Scientist: The target is the toxin YoeB: MQPKFSDHAWEDYLYWHETDRKQVKRINALIEDIRRHPFEGIGKPEPLKHQLSGFWSRRIDDRHRLVYAVDGDDILIAQCRDHY

The starting nanobody, numbered sequentially along its chain, is: QVQLQESGGGLVQPGSSLRLSCAASGFTFSDYYMHWVRQAPGKGPEWVSIIDSDGIITNYATSVKGRFSISRDNPSKTLYLQMNSLRPEDSAVYYCARPKGKRLDIDLDVDFDYRGQGTQVTVSS

In silico complex, binder last:
Amino acid sequence: MQPKFSDHAWEDYLYWHETDRKQVKRINALIEDIRRHPFEGIGKPEPLKHQLSGFWSRRIDDRHRLVYAVDGDDILIAQCRDHY
Amino acid sequence: QVQLQESGGGLVQPGSSLRLSCAASGFTFSDYYMHWVRQAPGKGPEWVSIIDSDGIITNYATSVKGRFSISRDNPSKTLYLQMNSLRPEDSAVYYCARPKGKRLDIDLDVDFDYRGQGTQVTVSS
Repeated sequence: MQPKFSDHAWEDYLYWHETDRKQVKRINALIEDIRRHPFEGIGKPEPLKHQLSGFWSRRIDDRHRLVYAVDGDDILIAQCRDHY
Repeated sequence: QVQLQESGGGLVQPGSSLRLSCAASGFTFSDYYMHWVRQAPGKGPEWVSIIDSDGIITNYATSVKGRFSISRDNPSKTLYLQMNSLRPEDSAVYYCARPKGKRLDIDLDVDFDYRGQGTQVTVSS
């Protein structure tokens, strides 16, 4: 599976590279776990609702979420900062 | 002044295709997720589709998934909805809509601060 970052997700990812490398390592670990088991595992995977039905979240920490969907052989990363 | 102008609606037979357009002005179009919503006579609004600012992330209501395709052209500030295999239940006024915020809120329904006047789609047998 190949990760594809939206512009917003890429901005979030670069933000973490500049401000907190621990969060980058966490996000990378979550992505690797999604490759193995897309809908279960670390970070309390939860399905999302409404206009994001079919998307999932995993916890980066108490405040931040990795929002993603699986589309064929791709992992679509919509956002990896905030959740609210 | 934020403005959204839908076009491309019409009267068609079941199984037909239509392409809706939404011309945007008065804001930085490329910064926003954009949505399509529709409203049939005597019914409440129904969310149809979302697209992110760069067009990588899209999603659809289950009633249209596989038949409708959302897209955008940021240089021309235009949002599109390609509607294939149209059915009578797709008959509605279609609106493009801008969300209040530039980021997703995964806990709440989206709230819109602007929409256009709408374009009528009628699918009759």

Colleague: Every structure and outcome here is a prediction, with no measured affinity behind it.

Scientist: The first step is D109E, in the binder's CDR3. What happens?

Colleague: Predicted affinity rises, and E109 enters the parent sequence. The aspartate rests against target H50 and hydrogen-bonds to it. Glutamate carries the same charge on a longer arm and stays against H50 without that bond, so these contacts don't explain the gain.

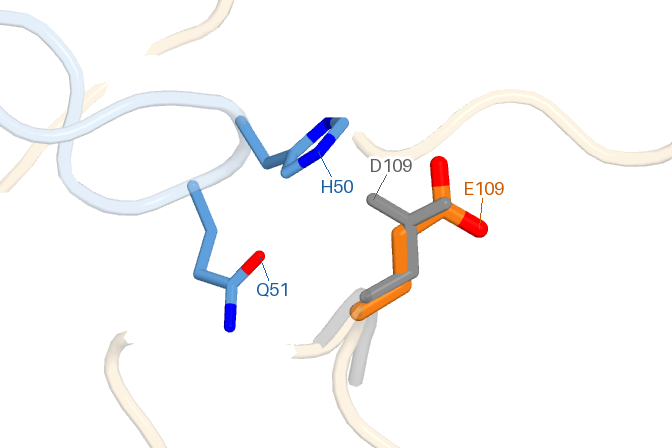
D109E beside target H50 and Q51, with the old side chain gray, the new one orange and target residues blue. The close-ups each come from a single predicted structure, whose polar contacts are dashed; only those that persist from model to model count as bonds in the text.

Scientist: What about L104N, I106V and E109L together in CDR3?

Colleague: Predicted affinity falls steeply. In the parent sequence, L104 lies against target L52, I106 against target L48, R65 and H83, and E109 against target H50. The variant has no reliable placement. Losing hydrophobic bulk at 104 and 106 is a plausible cause, but the edits can't be separated here.

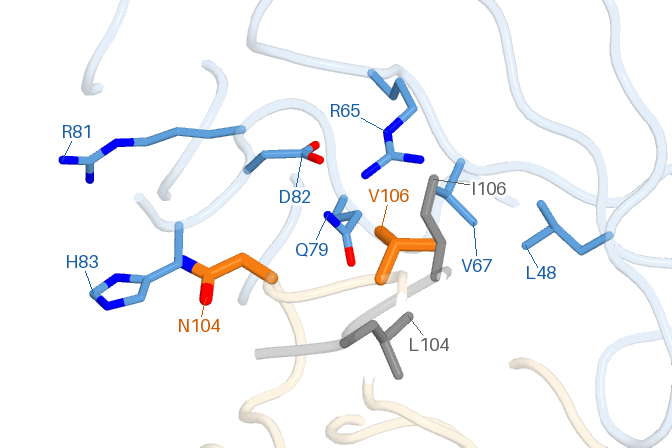
I106V and L104N with target L48, R65, V67, Q79 and H83.

Scientist: And L104T, I106N and L108H in the same loop?

Colleague: They are expected to hurt badly. Two hydrophobic contact residues turn polar, while L108 only grazes target Q51 to begin with. No trustworthy bound arrangement emerges, though polar side chains would presumably cover target L48 and L52 poorly.

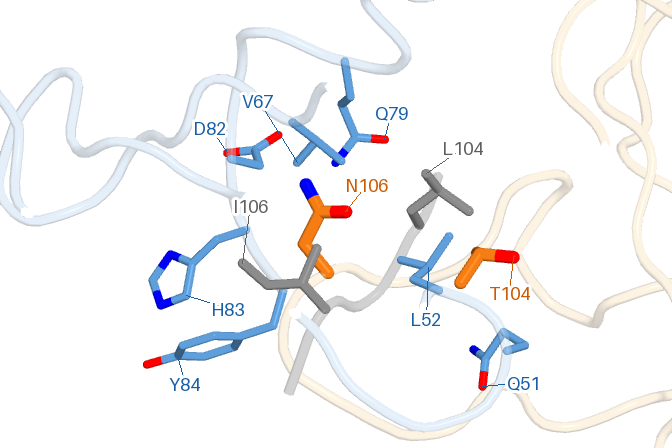
I106N and L104T laid onto the parent's pose, near target L52, V67, Q79 and H83.

Scientist: How do Y33T, N59F and K102H fare, one in each CDR?

Colleague: The modelled interaction gets much weaker. Binder Y33 leans on target H8, which K102 just brushes, and N59 hydrogen-bonds to the backbone of target Q51 and S53. Threonine lacks tyrosine's reach and a phenylalanine side chain can't make those bonds. Either could matter, but the variant's position is too uncertain to tell.

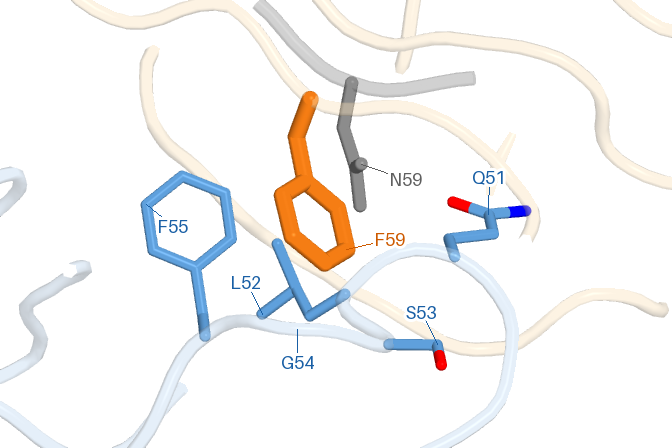
N59F beside the target stretch from Q51 to F55.

Scientist: What does E109S do in CDR3?

Colleague: Predicted affinity is lower, so E109 stays. Glutamate sits against target H50, whereas serine hardly reaches H50 or Q51. A salt bridge between binder R103 and target D82 also disappears. With glutamate ahead of both aspartate and serine, length may be what counts here.

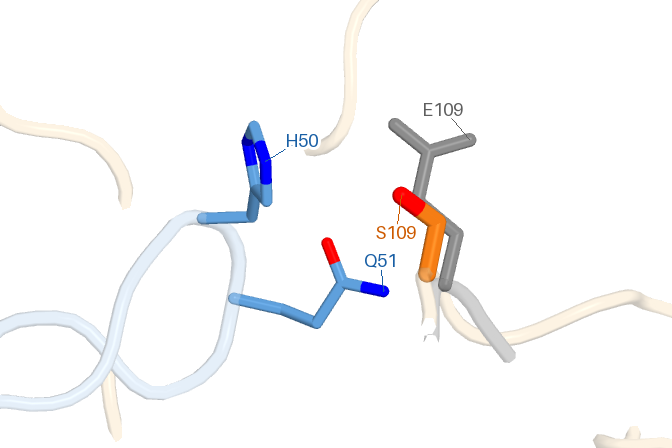
E109S with target H50 and Q51.

Scientist: And D105Y, also in CDR3?

Colleague: It is predicted to be very damaging. Both side chains lie against target Y84, so that contact says little. Elsewhere, binder H35 gains contact with target Q51 while N59 loses its hydrogen bond to the Q51 backbone. The larger ring may shift how the nanobody sits.

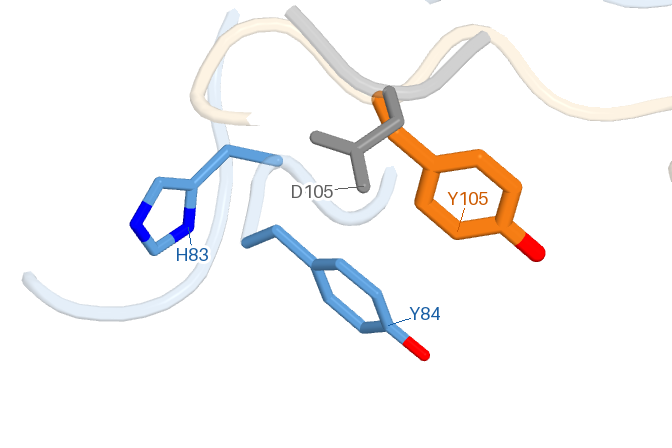
D105Y with target H83 and Y84.

Scientist: What comes of S53A in the binder's CDR2?

Colleague: Predicted affinity falls. The serine only skims target D7 and H8, and alanine makes no lasting contact. The hydroxyl might support the loop's shape, but the contacts offer no clear explanation.

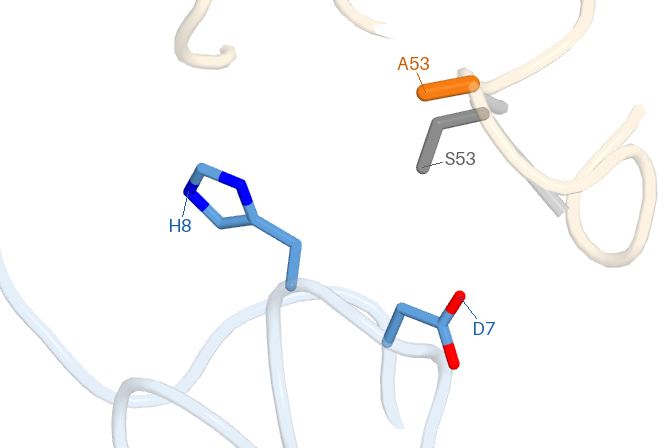
Binder S53A near target D7 and H8.

Scientist: How about V110S in CDR3?

Colleague: That is expected to hurt. Valine nestles against target Q51, and the serine variant trades this for a hydrogen bond from its own backbone. Binder R103 also loses its salt bridge to target D82. The new bond apparently doesn't repay those losses.

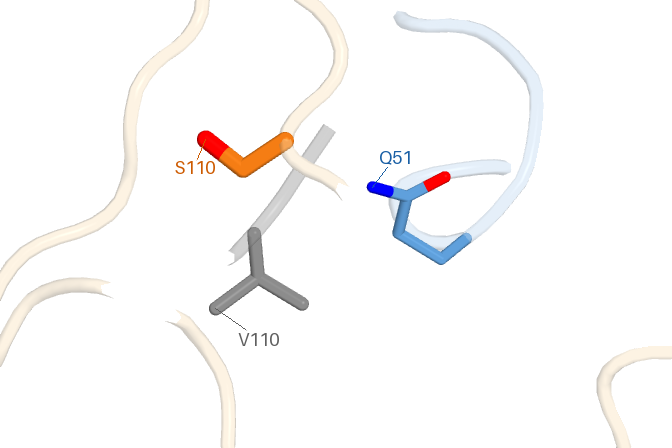
V110S beside target Q51.

Scientist: The next step is N59D, in CDR2. What is the prediction?

Colleague: Predicted affinity is far lower. Asparagine touches target F55 and bonds to the backbone of target Q51 and S53, while the aspartate variant can't be placed reliably. Aspartate has nearly the same shape, but is charged and lacks the amide's hydrogen-bond donor. Phenylalanine lacks a donor too, which suggests this stretch of target backbone needs one.

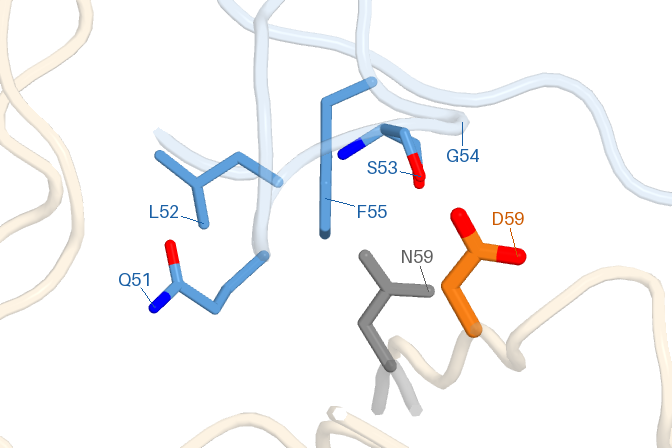
N59D with target Q51, L52, S53, G54 and F55.

Scientist: And D54Y in that loop?

Colleague: It is predicted to be tolerated, with no real change, and the parent sequence keeps D54. The aspartate hydrogen-bonds to the backbone of target D7 but sits near its negative charge. Tyrosine still touches D7 and gives up both the bond and the repulsion, which may cancel out.

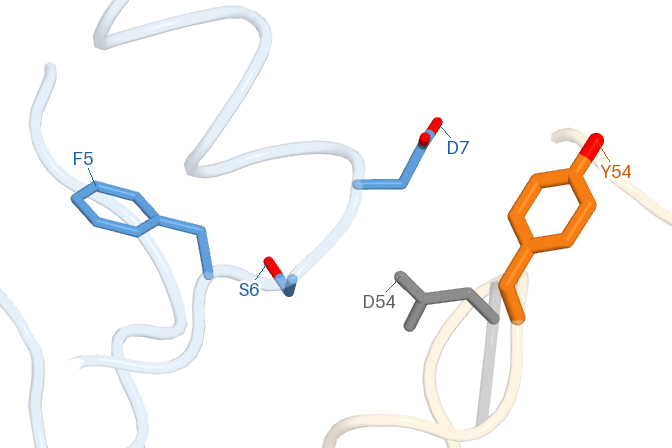
D54Y near target F5, S6 and D7.

Scientist: What does L104T do by itself?

Colleague: The modelled interaction becomes far weaker. Leucine covers target L52 while its backbone hydrogen-bonds to target Q79, and with threonine no dependable complex emerges. This edit alone is thus enough for a large predicted loss. Threonine, like the asparagine tried earlier, is probably too short and polar for the spot.

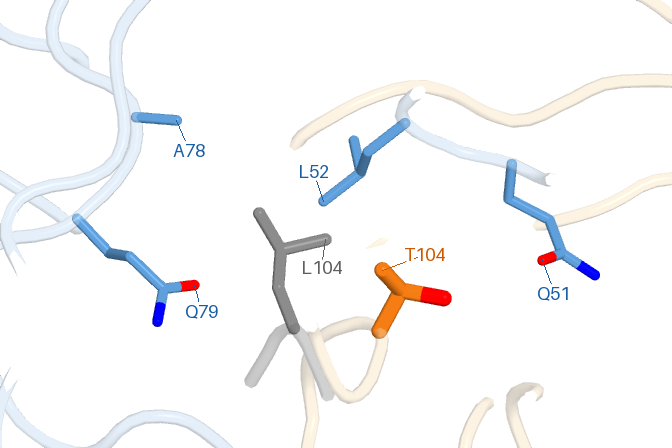
L104T with target Q51, L52, A78 and Q79.

Scientist: What about T58V in CDR2 with D105F and I106F in CDR3?

Colleague: Predicted affinity drops sharply. In the parent sequence, T58 brushes target F55, D105 meets target Y84, and I106 fits among target L48, R65 and H83. The new contacts are too uncertain to read. The rings may crowd the interface, echoing D105Y, but no single edit can be blamed.

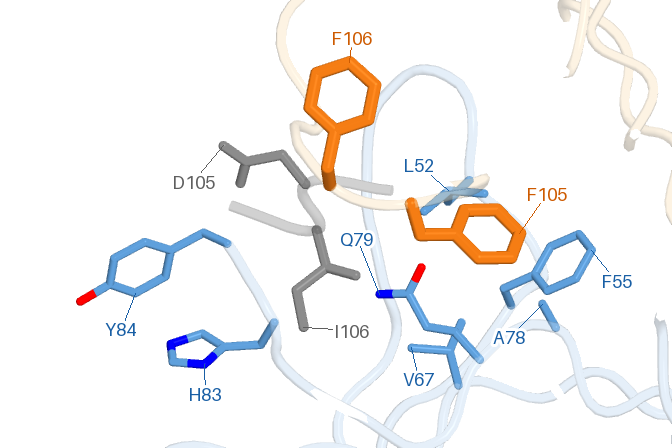
I106F and D105F laid onto the parent's pose, near target L52, V67, H83 and Y84.

Scientist: How does the binder's D52L fare in CDR2?

Colleague: It is predicted to be damaging. Aspartate scarcely meets target S6, while leucine reaches target A78, and binder H35, I57 and L104 add contacts. However, Y33 leaves target H8 and N59 loses its bond to the target Q51 backbone. The added contacts seem to displace more useful ones.

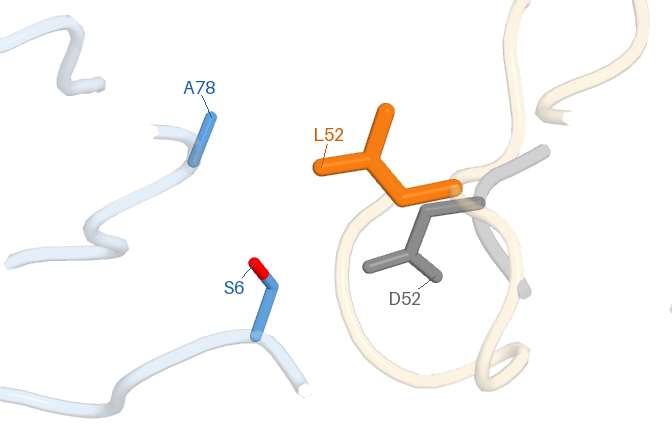
D52L with target S6 and A78.

Scientist: And I56L, further along CDR2?

Colleague: The modelled interaction gets stronger, and L56 joins the parent sequence. Isoleucine only grazes target L76, whereas leucine settles against target K4, S6 and L76. The two are isomers, so the gain probably comes from shape, with leucine's branch lying one carbon farther from the backbone.

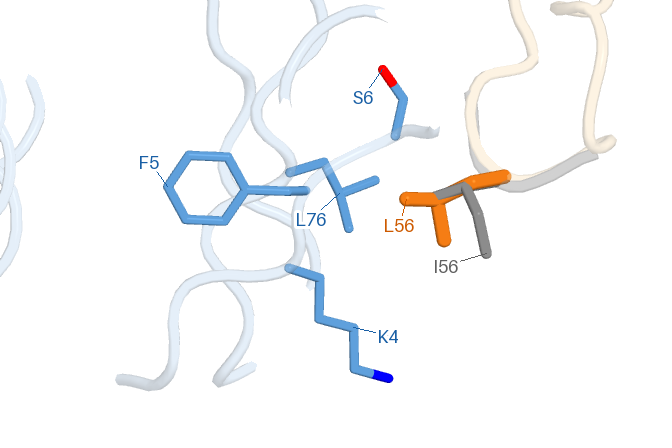
I56L with target K4, F5, S6 and L76.

Scientist: What happens with G101S, D107G and L108G in CDR3?

Colleague: Together they are predicted to be advantageous, and all three are carried forward. Position 101 has no stable target contact before or after. G107 lightly touches target H83 and Y84, where aspartate brushed only H83, and G108 now just reaches target Q51. Such faint contacts don't explain the gain. The glycines might let the loop settle more easily around I106, but no edit is isolated.

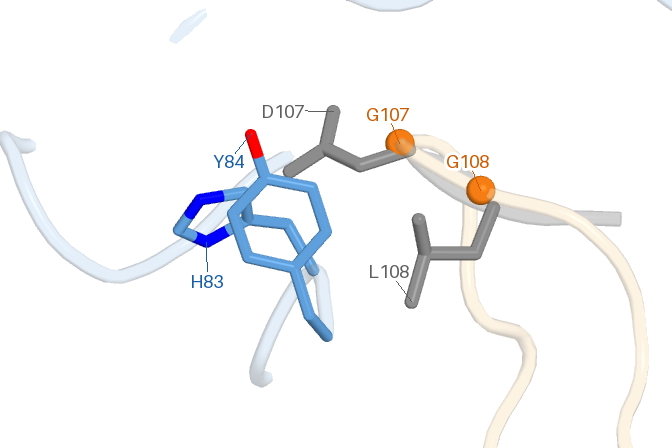
D107G and L108G near target H83 and Y84.

Scientist: What about D52W in CDR2 with I106E and G107Y in CDR3?

Colleague: This set is expected to hurt greatly. Positions 52 and 107 go from marginal contact to W52 lying against target L52, F55 and A78, and Y107 against target Y84. Binder S53 gains a hydrogen bond to target H8. E106 forms a salt bridge with target R65, but loses isoleucine's contact with target L48 and its backbone bond to target H83. Putting a charge in that partly hydrophobic site may be costly, though the new rings could also contribute.

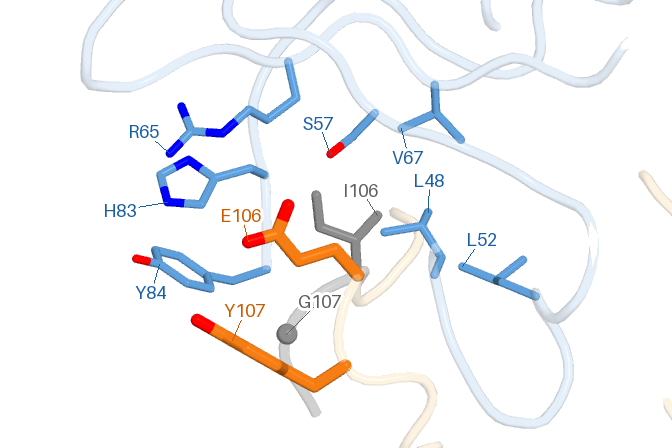
I106E and G107Y with target L48, L52, R65, H83 and Y84.

Scientist: The next step combines the binder's S53N, D54G and R103Y. How does it go?

Colleague: Predicted affinity is about unchanged, so the parent sequence stands. N53 makes fuller contact with target H8, while G54 nearly lets go of target D7. Arginine's salt bridges to target D12 and D82 and its hydrogen bonds to Q79 and R81 give way to a tyrosine against target H8 and H83, its backbone bonded to Y84. Binder S101 also bonds to Y84, and I106 shifts from target H83 to V67. Gains and losses seem to balance.

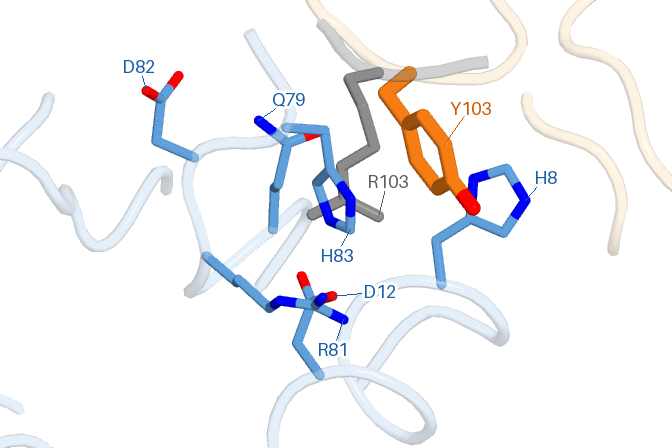
R103Y with target H8, D12, Q79, R81, D82 and H83.

Scientist: And D54G alone?

Colleague: The modelled interaction holds about level, and D54 stays. Glycine gives up the bond to the backbone of target D7 and most of the contact, but also removes the neighbouring like charge. As with tyrosine, the effects may offset each other, and size seems to matter little here.

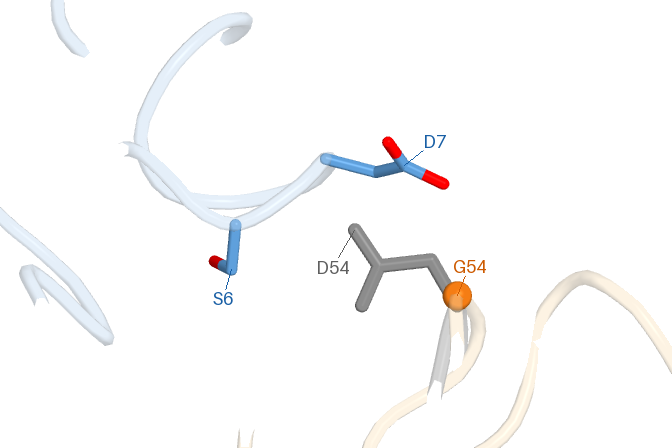
D54G near target S6 and D7.

Scientist: What does I106H do in CDR3?

Colleague: Predicted affinity falls a long way. Histidine still touches target R65 and gains a hydrogen bond to target D82, but loses target L48 and H83, including the backbone pairing. Binder I50, R103 and L104 pick up contacts, yet Y33 parts from target H8, and N59 from target F55 and the Q51 backbone. A flat, polar ring seems to fit poorly enough to disturb the other loops.

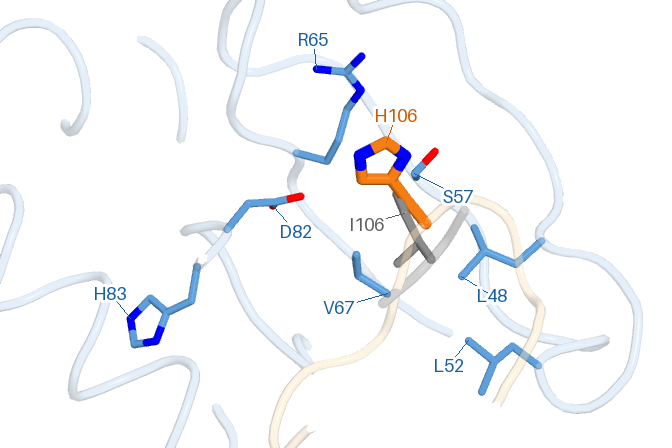
I106H with target L48, R65, V67, D82 and H83.

Scientist: Which design comes out best overall?

Colleague: It carries I56L, G101S, D107G, L108G and D109E. Its predicted affinity is far higher than the starting design's, with moderate confidence in the modelled interface. The sequence is: QVQLQESGGGLVQPGSSLRLSCAASGFTFSDYYMHWVRQAPGKGPEWVSIIDSDGLITNYATSVKGRFSISRDNPSKTLYLQMNSLRPEDSAVYYCARPKSKRLDIGGEVDFDYRGQGTQVTVSS

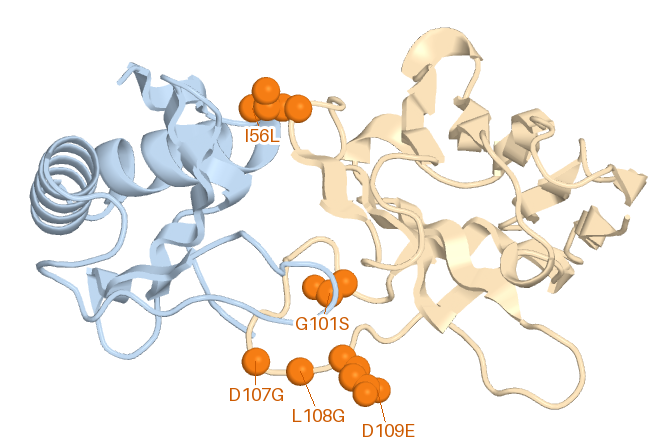
The final complex, with the target pale blue, the binder pale orange and side chains that differ from the start as orange spheres.

Scientist: So what does YoeB want from a binder?

Colleague: The predictions favor aliphatic side chains at the heart of CDR3: L104 against target L52 and Q79, and I106 among target L48, R65 and H83, each secured by a backbone hydrogen bond. In CDR2 they favor the neutral amide of N59 facing the backbone of target Q51 and S53, and leucine at 56 reaching target K4 and S6. Valine suits 110, beside target Q51, and glutamate is preferred at 109, although it is not among the final design's main contacts.

Around these, binder Y33 meets target H8, W47 meets target Q51, and I57 covers target F55, L76 and A78, though none is edited alone. R103 pairs with target D12 and D82, but tyrosine is tolerated there in one combination. Position 54 is permissive, and glycines at 107 and 108 are favored as a set with S101.

The predictions argue against a small polar residue at 104, polar or aromatic replacements at 106, aspartate at 59, rings at 105, bulky hydrophobic residues at 52 and alanine at 53. They also give little reason to chase extra contacts that cost the binder its hydrogen bond from N59 to the target's Q51 backbone.